Substitutions in a nanobody directed at CutA

The starting design is a nanobody (VHH) modelled against a mostly helical face of the divalent-cation tolerance protein CutA from Alphaproteobacteria. All structures and outcomes here are computed predictions, untested by experiment.

Target: MIHVSTTCPDLDSARMLACTALQARLAASANITPGIRSLFHWRGTIEEQEEVGLTLKTRAAHRQSLMELIEEEHPCDLPVIIWEEVGAGSDAEAWVSEETGGD

Starting design: QVQLVETGGGLVQPGGSLRLSCAASGFEFSKYYMGWARQVPGKGLEWVSYIGRRGYALYQDSVKGRFTISRDNAKSTVYLQMNSLKPEDTAVYYCATVTWTGSGTLGFASWGQGTQVTVSS

Here is the predicted structure of the unmutated complex.
Amino acid sequence: MIHVSTTCPDLDSARMLACTALQARLAASANITPGIRSLFHWRGTIEEQEEVGLTLKTRAAHRQSLMELIEEEHPCDLPVIIWEEVGAGSDAEAWVSEETGGD
Amino acid sequence: QVQLVETGGGLVQPGGSLRLSCAASGFEFSKYYMGWARQVPGKGLEWVSYIGRRGYALYQDSVKGRFTISRDNAKSTVYLQMNSLKPEDTAVYYCATVTWTGSGTLGFASWGQGTQVTVSS
């Protein structure tokens, strides 16, 4: 399975993306993590703000479609979206495959 | 106050097409997910399609490939193009605003009055 991750400016934005991905069956689950303190380079300074983390579990075959959904509907103009391949137990792999494949 | 007005319903033969329109006012339309639901005679209300703020679209399986949702944020209008219509598509069609629900799905919040679509030979 894979994790697809991004950060959102607020909880409602993270929930909308999560629910949209789940409704589309492009993700089996979403983890929403409030209270992320983000520090980043912006226009010659280091900026700091509070964000909400969003991590989606899905099958590798859905990576491109899920990233496109997030890019299109993300509230930020230039969202950072990352993915990583992760190992899981056979029951978890089967569950993710079942919820995201319709098969 | 949210106002949603559906138009474009009518009587059509099986295999025909209709385009529904929904004019929105009283809220910041471009910031809302929108959608269509339908009330089928003798059955409950069911979702048909959702559309995100920038156009990402979702469809109920029974209409996928036949129906197309779209929006024009400049005109505060959402559309439903319905092709290859079947008698089973006969329903009152409602436009609505969409939000996330406490059960972790998308759901409808504010509703229009509906427009009748009848598919009959």

Numbering is sequential along each chain rather than by an antibody scheme. Binder Tyr33 (CDR1), Tyr50 and Leu58 (CDR2), and Trp100 and Leu106 (CDR3) cover the target helix from Arg15 to Ala24. The backbone of binder residues 53 to 56 (CDR2) hydrogen-bonds to target Glu73 on a second helix, and binder Tyr56 spans both helices. Each trial alters the template, the best design so far.

1. With G52L, R54K, Y56G and W100F, the binder is predicted to hold the target far less firmly. No reliable pose emerges. Glycine removes the ring that reached target Thr20, Leu69 and Glu73, a plausible but unisolated cause.

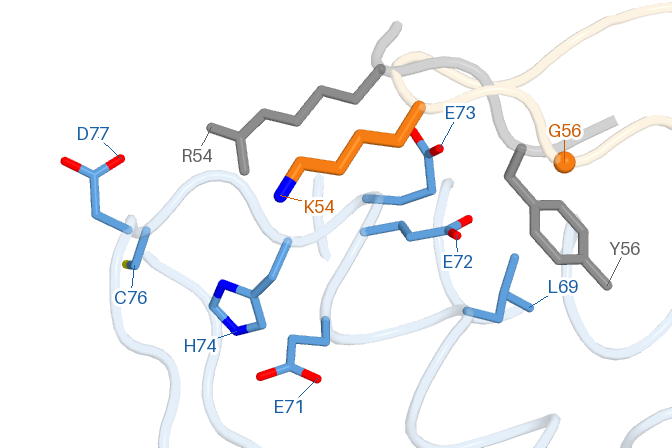
R54K and Y56G near target Leu69, Glu72 and Glu73, with old side chains gray, new ones orange and target residues blue. Here and below, any dashes link polar atoms that lie close in one sampled model; the text goes by what most predictions agree on, which may be fewer bonds.

2. Predicted engagement of the target wanes with L106V. Valine still meets target Cys19 but loses leucine's packing and backbone hydrogen bond with target Gln23, probably because it is shorter and branches nearer the backbone.

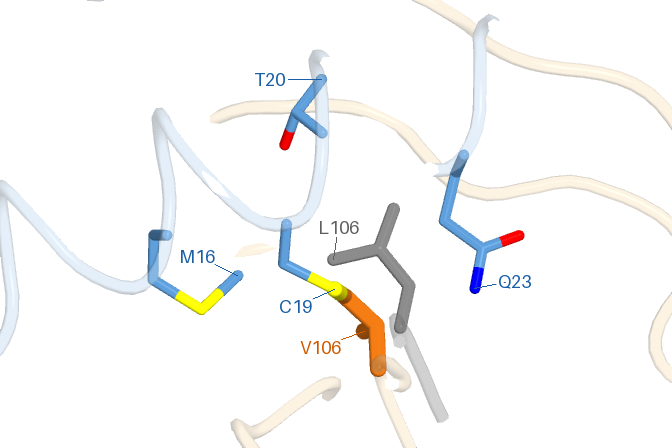
L106V near target Cys19 and Gln23.

3. For Y33H with R54Y, predicted binding heavily favors the template. The original residues lay against target Met16 and Thr20 (Tyr33) and Glu72 (Arg54). The variant cannot be placed reliably, so neither substitution can be singled out.

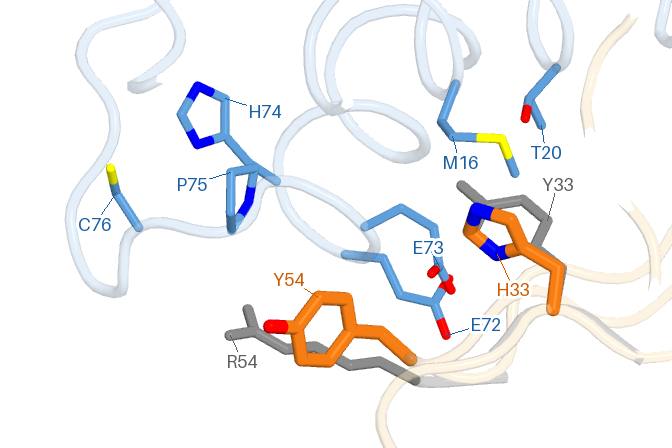
Y33H and R54Y, overlaid on the template's pose, near target Met16, Thr20, Glu72 and Glu73.

4. Computationally, Y50N binds unfavorably compared with the template. Asparagine hydrogen-bonds to target Gln23, where tyrosine rested its ring, while binder Tyr33 and Trp100 lose packing. The new bond apparently does not repay the lost aromatic surface.

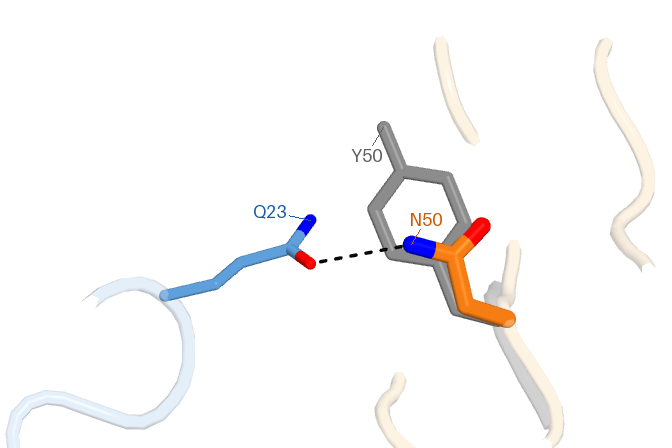
Y50N beside target Gln23.

5. Carrying Y56F and L58V, the design is predicted to be a weaker binder. Phe56 keeps tyrosine's contacts and adds target Ala24 and Leu26, but Val58 no longer reaches Ala24, and binder Arg54 loses its bond to target His74. The two effects are not separated.

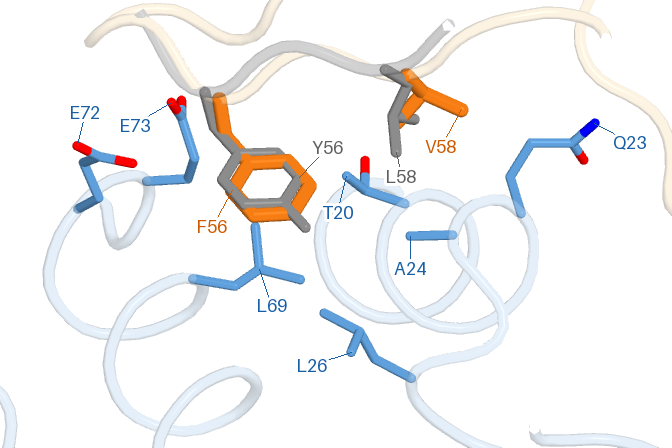
Y56F and L58V near target Gln23, Ala24, Leu26 and Leu69.

6. R54W with W100V is predicted to reduce affinity. The binder adopts a different pose, with Trp54 extending to target Thr20 and Leu69. Val100 meets target Pro9 and Pro75 instead of Arg15, Met16 and Cys19, suggesting that a small side chain cannot anchor CDR3 on that helix.

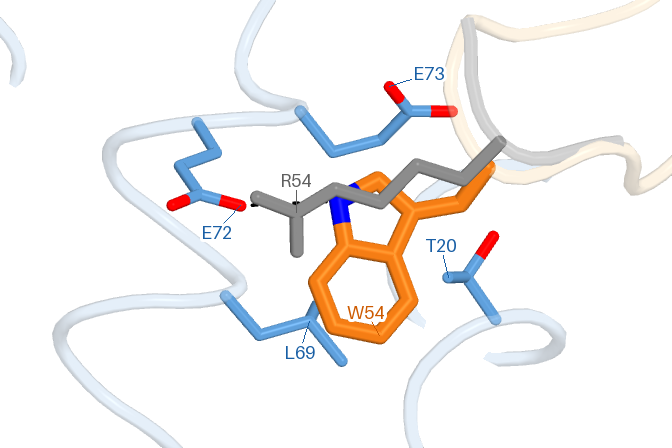
R54W near target Thr20, Leu69, Glu72 and Glu73, with the old binder overlaid on the new pose.

7. With Y56R and L106F, the modelled hold on the target is far weaker. No dependable pose is found. A charged arginine may suit the partly nonpolar patch at target Thr20 and Leu69 poorly, though the bulkier Phe106 could also contribute.

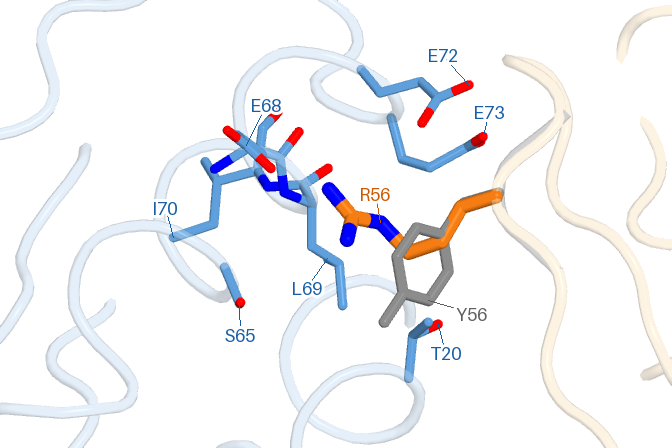
Y56R, overlaid on the template's pose, near target Thr20, Leu69 and Glu73.

8. Predicted engagement intensifies with G102E, which enters the template. Neither residue at this CDR3 position makes a lasting target contact, so contacts do not explain the gain. Attraction to nearby target Arg15 or a less flexible loop are possibilities.

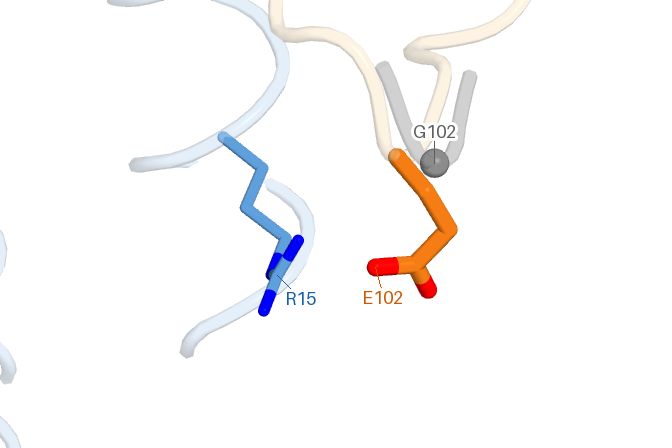
G102E near target Arg15.

9. For V98F with T105W, the template has a large predicted advantage. These CDR3 positions only grazed the target, at Met16 (Val98) and at Cys19 and Gln23 (Thr105). The variant has no reliable pose, perhaps because the large rings crowd the loop.

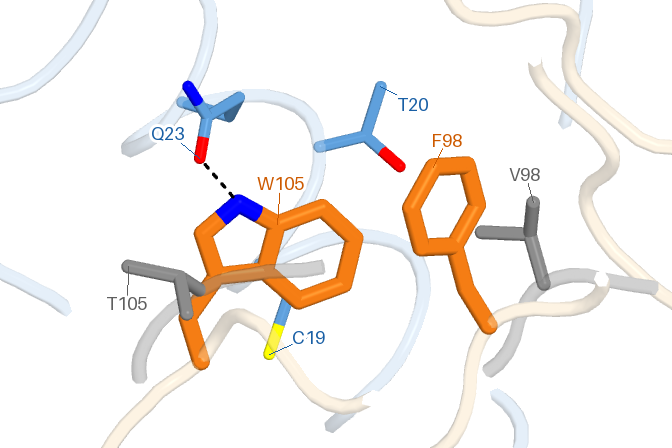
V98F and T105W near target Cys19, Thr20 and Gln23.

10. L58V with V98F is computed to bind much less favorably than the template. Val58 again loses target Ala24, while Phe98 only skims target Met16, as valine did. New contacts from binder Trp47, Tyr50 and Tyr56 evidently fail to compensate.

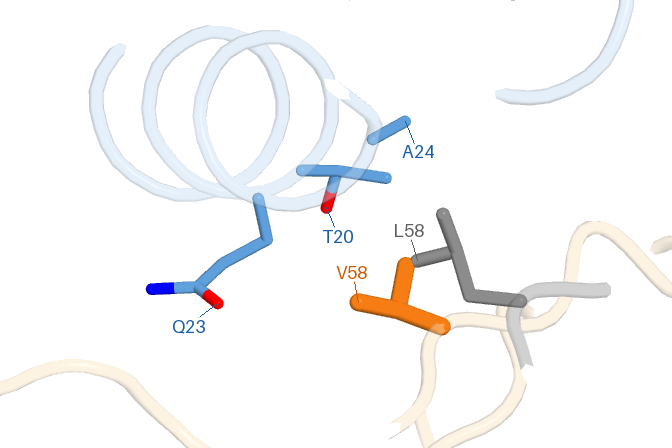
L58V near target Thr20, Gln23 and Ala24.

11. Carrying G52A and R53Y, the design is predicted to be a stronger binder, and both are kept. Alanine's methyl group rests against target Glu73, which glycine hardly reached. Tyr53 retains the backbone bond to Glu73 but gives up arginine's side-chain bond, and binder Arg54 gains one to the backbone of target Glu72. A snugger CDR2 may explain the result, though neither substitution is tested alone.

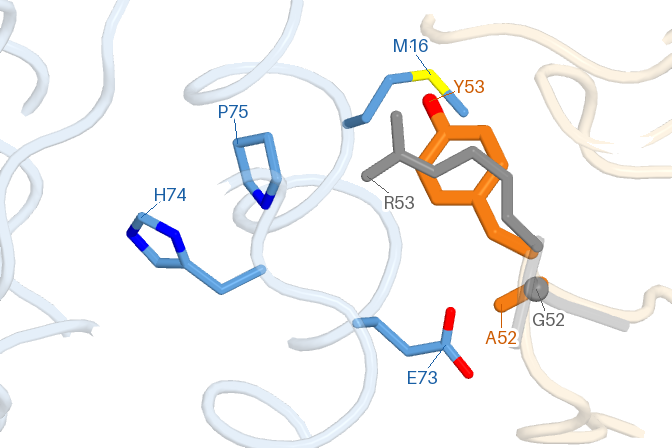
G52A and R53Y near target Met16, Glu73, His74 and Pro75.

12. L58V alone is predicted to reduce affinity sharply. Valine only brushes target Gln23 and Ala24, and binder Leu106 loses its hold on target Cys19 and Gln23. Leucine's extra reach appears important for seating the binder at this end of the helix.

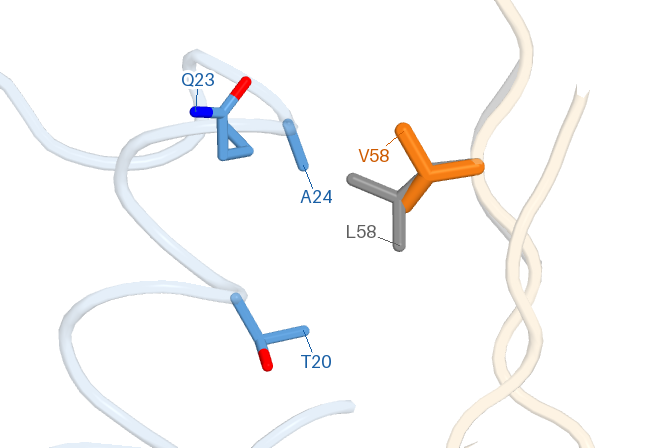
L58V beside target Thr20, Gln23 and Ala24.

13. With Y53R and L58V, the binder is predicted to hold the target far less firmly. The restored Arg53 keeps the backbone bond to target Glu73 and touches Pro75, while Val58 misses target Ala24. L58V was costly by itself, so this reveals little about position 53.

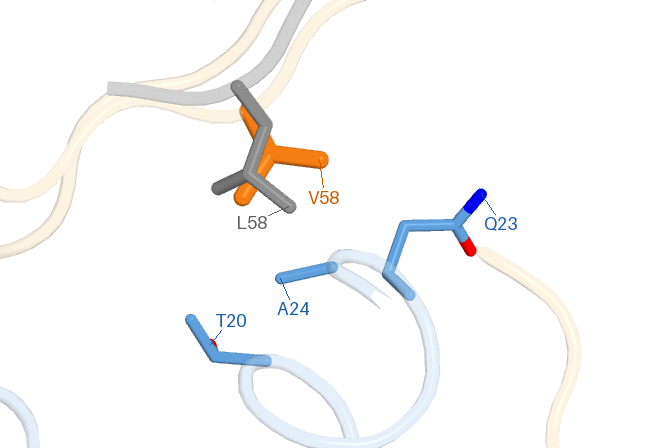
L58V facing target Thr20, Gln23 and Ala24.

14. Predicted engagement falls steeply with Y33N, Y56L, W100Y and T105S. No trustworthy pose results. The set strips rings from positions 33 and 56, both of which covered target Thr20, but individual effects cannot be resolved.

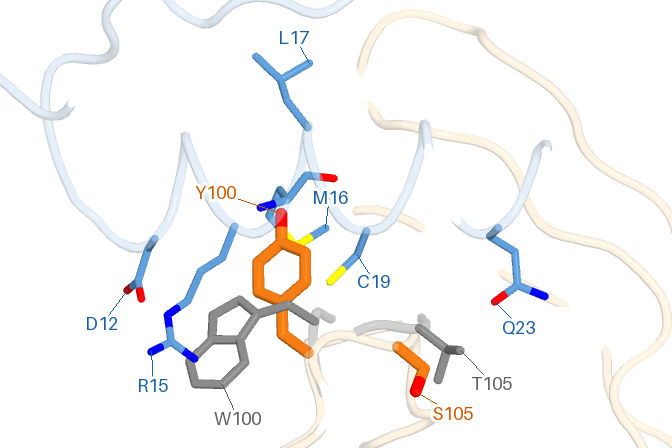
W100Y and T105S, overlaid on the template's pose, near target Arg15, Met16, Cys19 and Gln23.

15. For Y50H, A52L, G55T and L106F together, predicted binding strongly favors the template. Leu52 and Phe106 touch more of the target helix, and Thr55 adds hydrogen bonds to target Glu72 and Glu73. However, His50 leaves target Gln23, and binder Leu58 loses both Gln23 and Ala24. The added bulk may lever these residues away.

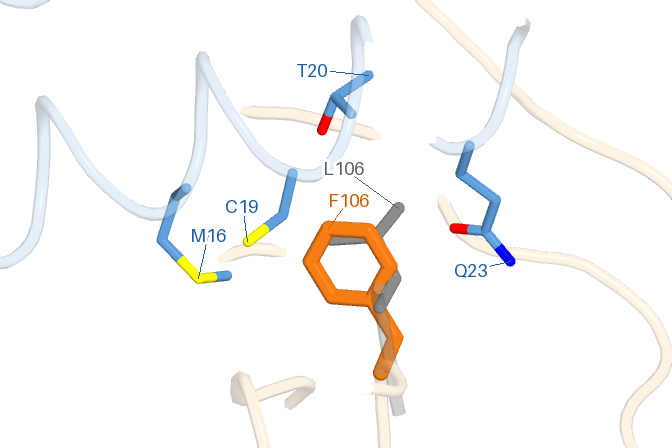
L106F near target Met16, Cys19, Thr20 and Gln23.

16. Computationally, Y56I binds far less favorably than the template. This substitution alone leaves the binder without a reliable pose. Isoleucine is nonpolar but short and branched, so spanning target Thr20, Leu69 and Glu73 probably requires a broad, flat ring.

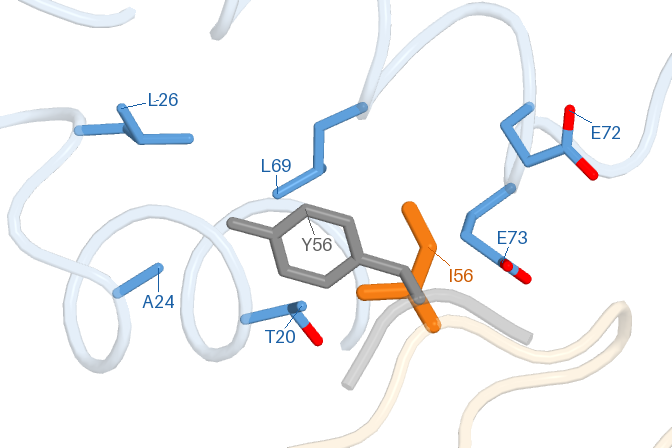
Y56I near target Thr20, Leu69 and Glu73.

17. Carrying Y33E and L106S, the design is predicted to be a much weaker binder. Glu33 and Ser106 hydrogen-bond to target Thr20 and Gln23, respectively, but the packing against target Met16 and Cys19 disappears and the pose shifts. Polar bonds, including a new salt bridge from binder Lys31 to target Asp12, seem a poor exchange for nonpolar contact.

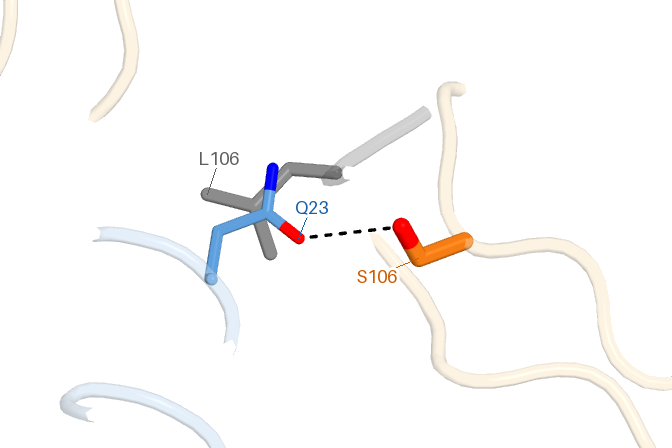
L106S beside target Gln23, with the old binder overlaid on the new pose.

18. Y56H, L58F, T99Y and T105L together are predicted to reduce affinity greatly. No pose is dependable. His56 offers a smaller, more polar ring to target Thr20 and Leu69, and the other substitutions add bulk, but the cause remains unresolved.

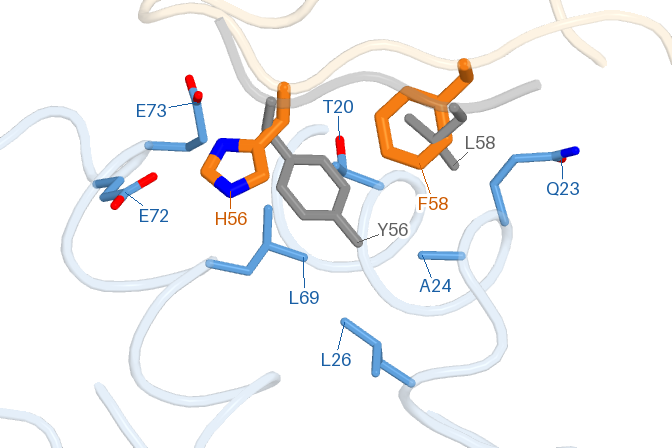
Y56H and L58F near target Thr20, Gln23, Ala24 and Leu69.

19. With E28T, Y56F, W100Y and G107L, the binder is predicted to hold the target more firmly, and all are kept. Phe56, lacking tyrosine's hydroxyl, again extends to target Ala24 and Leu26, now with binder Leu58 intact. Tyr100 covers target Met16, Cys19 and Thr20, giving up tryptophan's bond to target Asp12, and the backbone at binder positions 100 and 101 bonds to target Arg15. Positions 28 and 107 make no lasting target contact, and binder Leu106 loses its hold. Better-fitting rings may explain the gain, but no substitution is isolated.

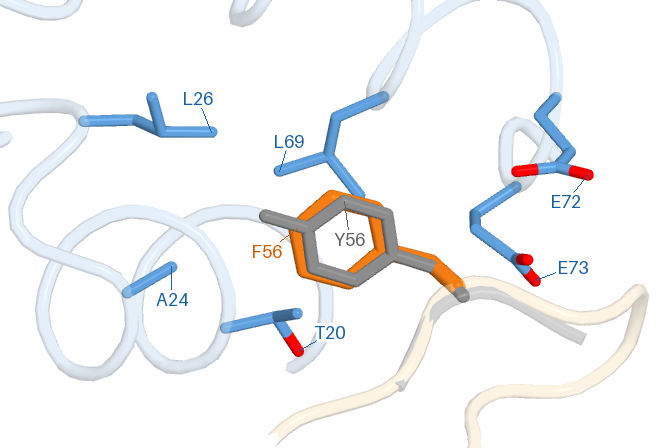
Y56F near target Thr20, Ala24, Leu26, Leu69 and Glu73.

The best design carries E28T, G52A, R53Y, Y56F, W100Y, G102E and G107L. It has a confidently modelled interface and is predicted to bind far better than the starting design.

Final design: QVQLVETGGGLVQPGGSLRLSCAASGFTFSKYYMGWARQVPGKGLEWVSYIAYRGFALYQDSVKGRFTISRDNAKSTVYLQMNSLKPEDTAVYYCATVTYTESGTLLFASWGQGTQVTVSS

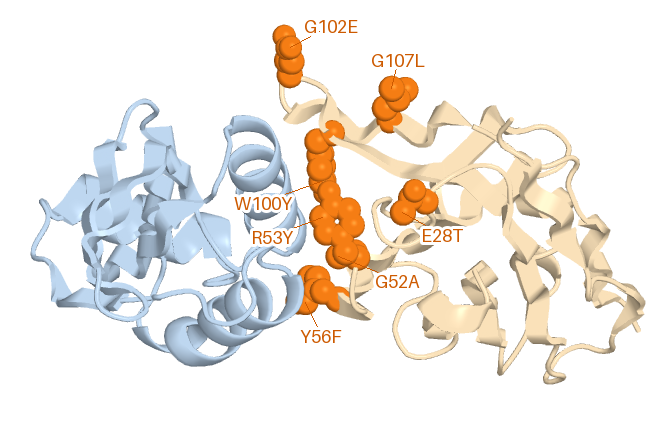
The final complex, with the target pale blue, the binder pale orange and side chains that differ from the start as orange spheres.

The predictions favor a binder that wraps its CDR2 backbone around target Glu73 and lays nonpolar side chains along the helix from Arg15 to Ala24. The clearest preferences are a six-membered aromatic ring at binder position 56, between target Thr20 and Leu69, and leucine at 58, against target Gln23 and Ala24. Also favored are tyrosine at 33 and 50, a large aromatic residue at 100 over target Met16 and Cys19, and small residues at 52 and 55, although only position 50 is tested alone. Glutamate at 102 helps without a lasting contact. The predictions disfavor shortening Leu58 or Leu106, trading packing for polar bonds and, less certainly, adding bulk at 98 or 105.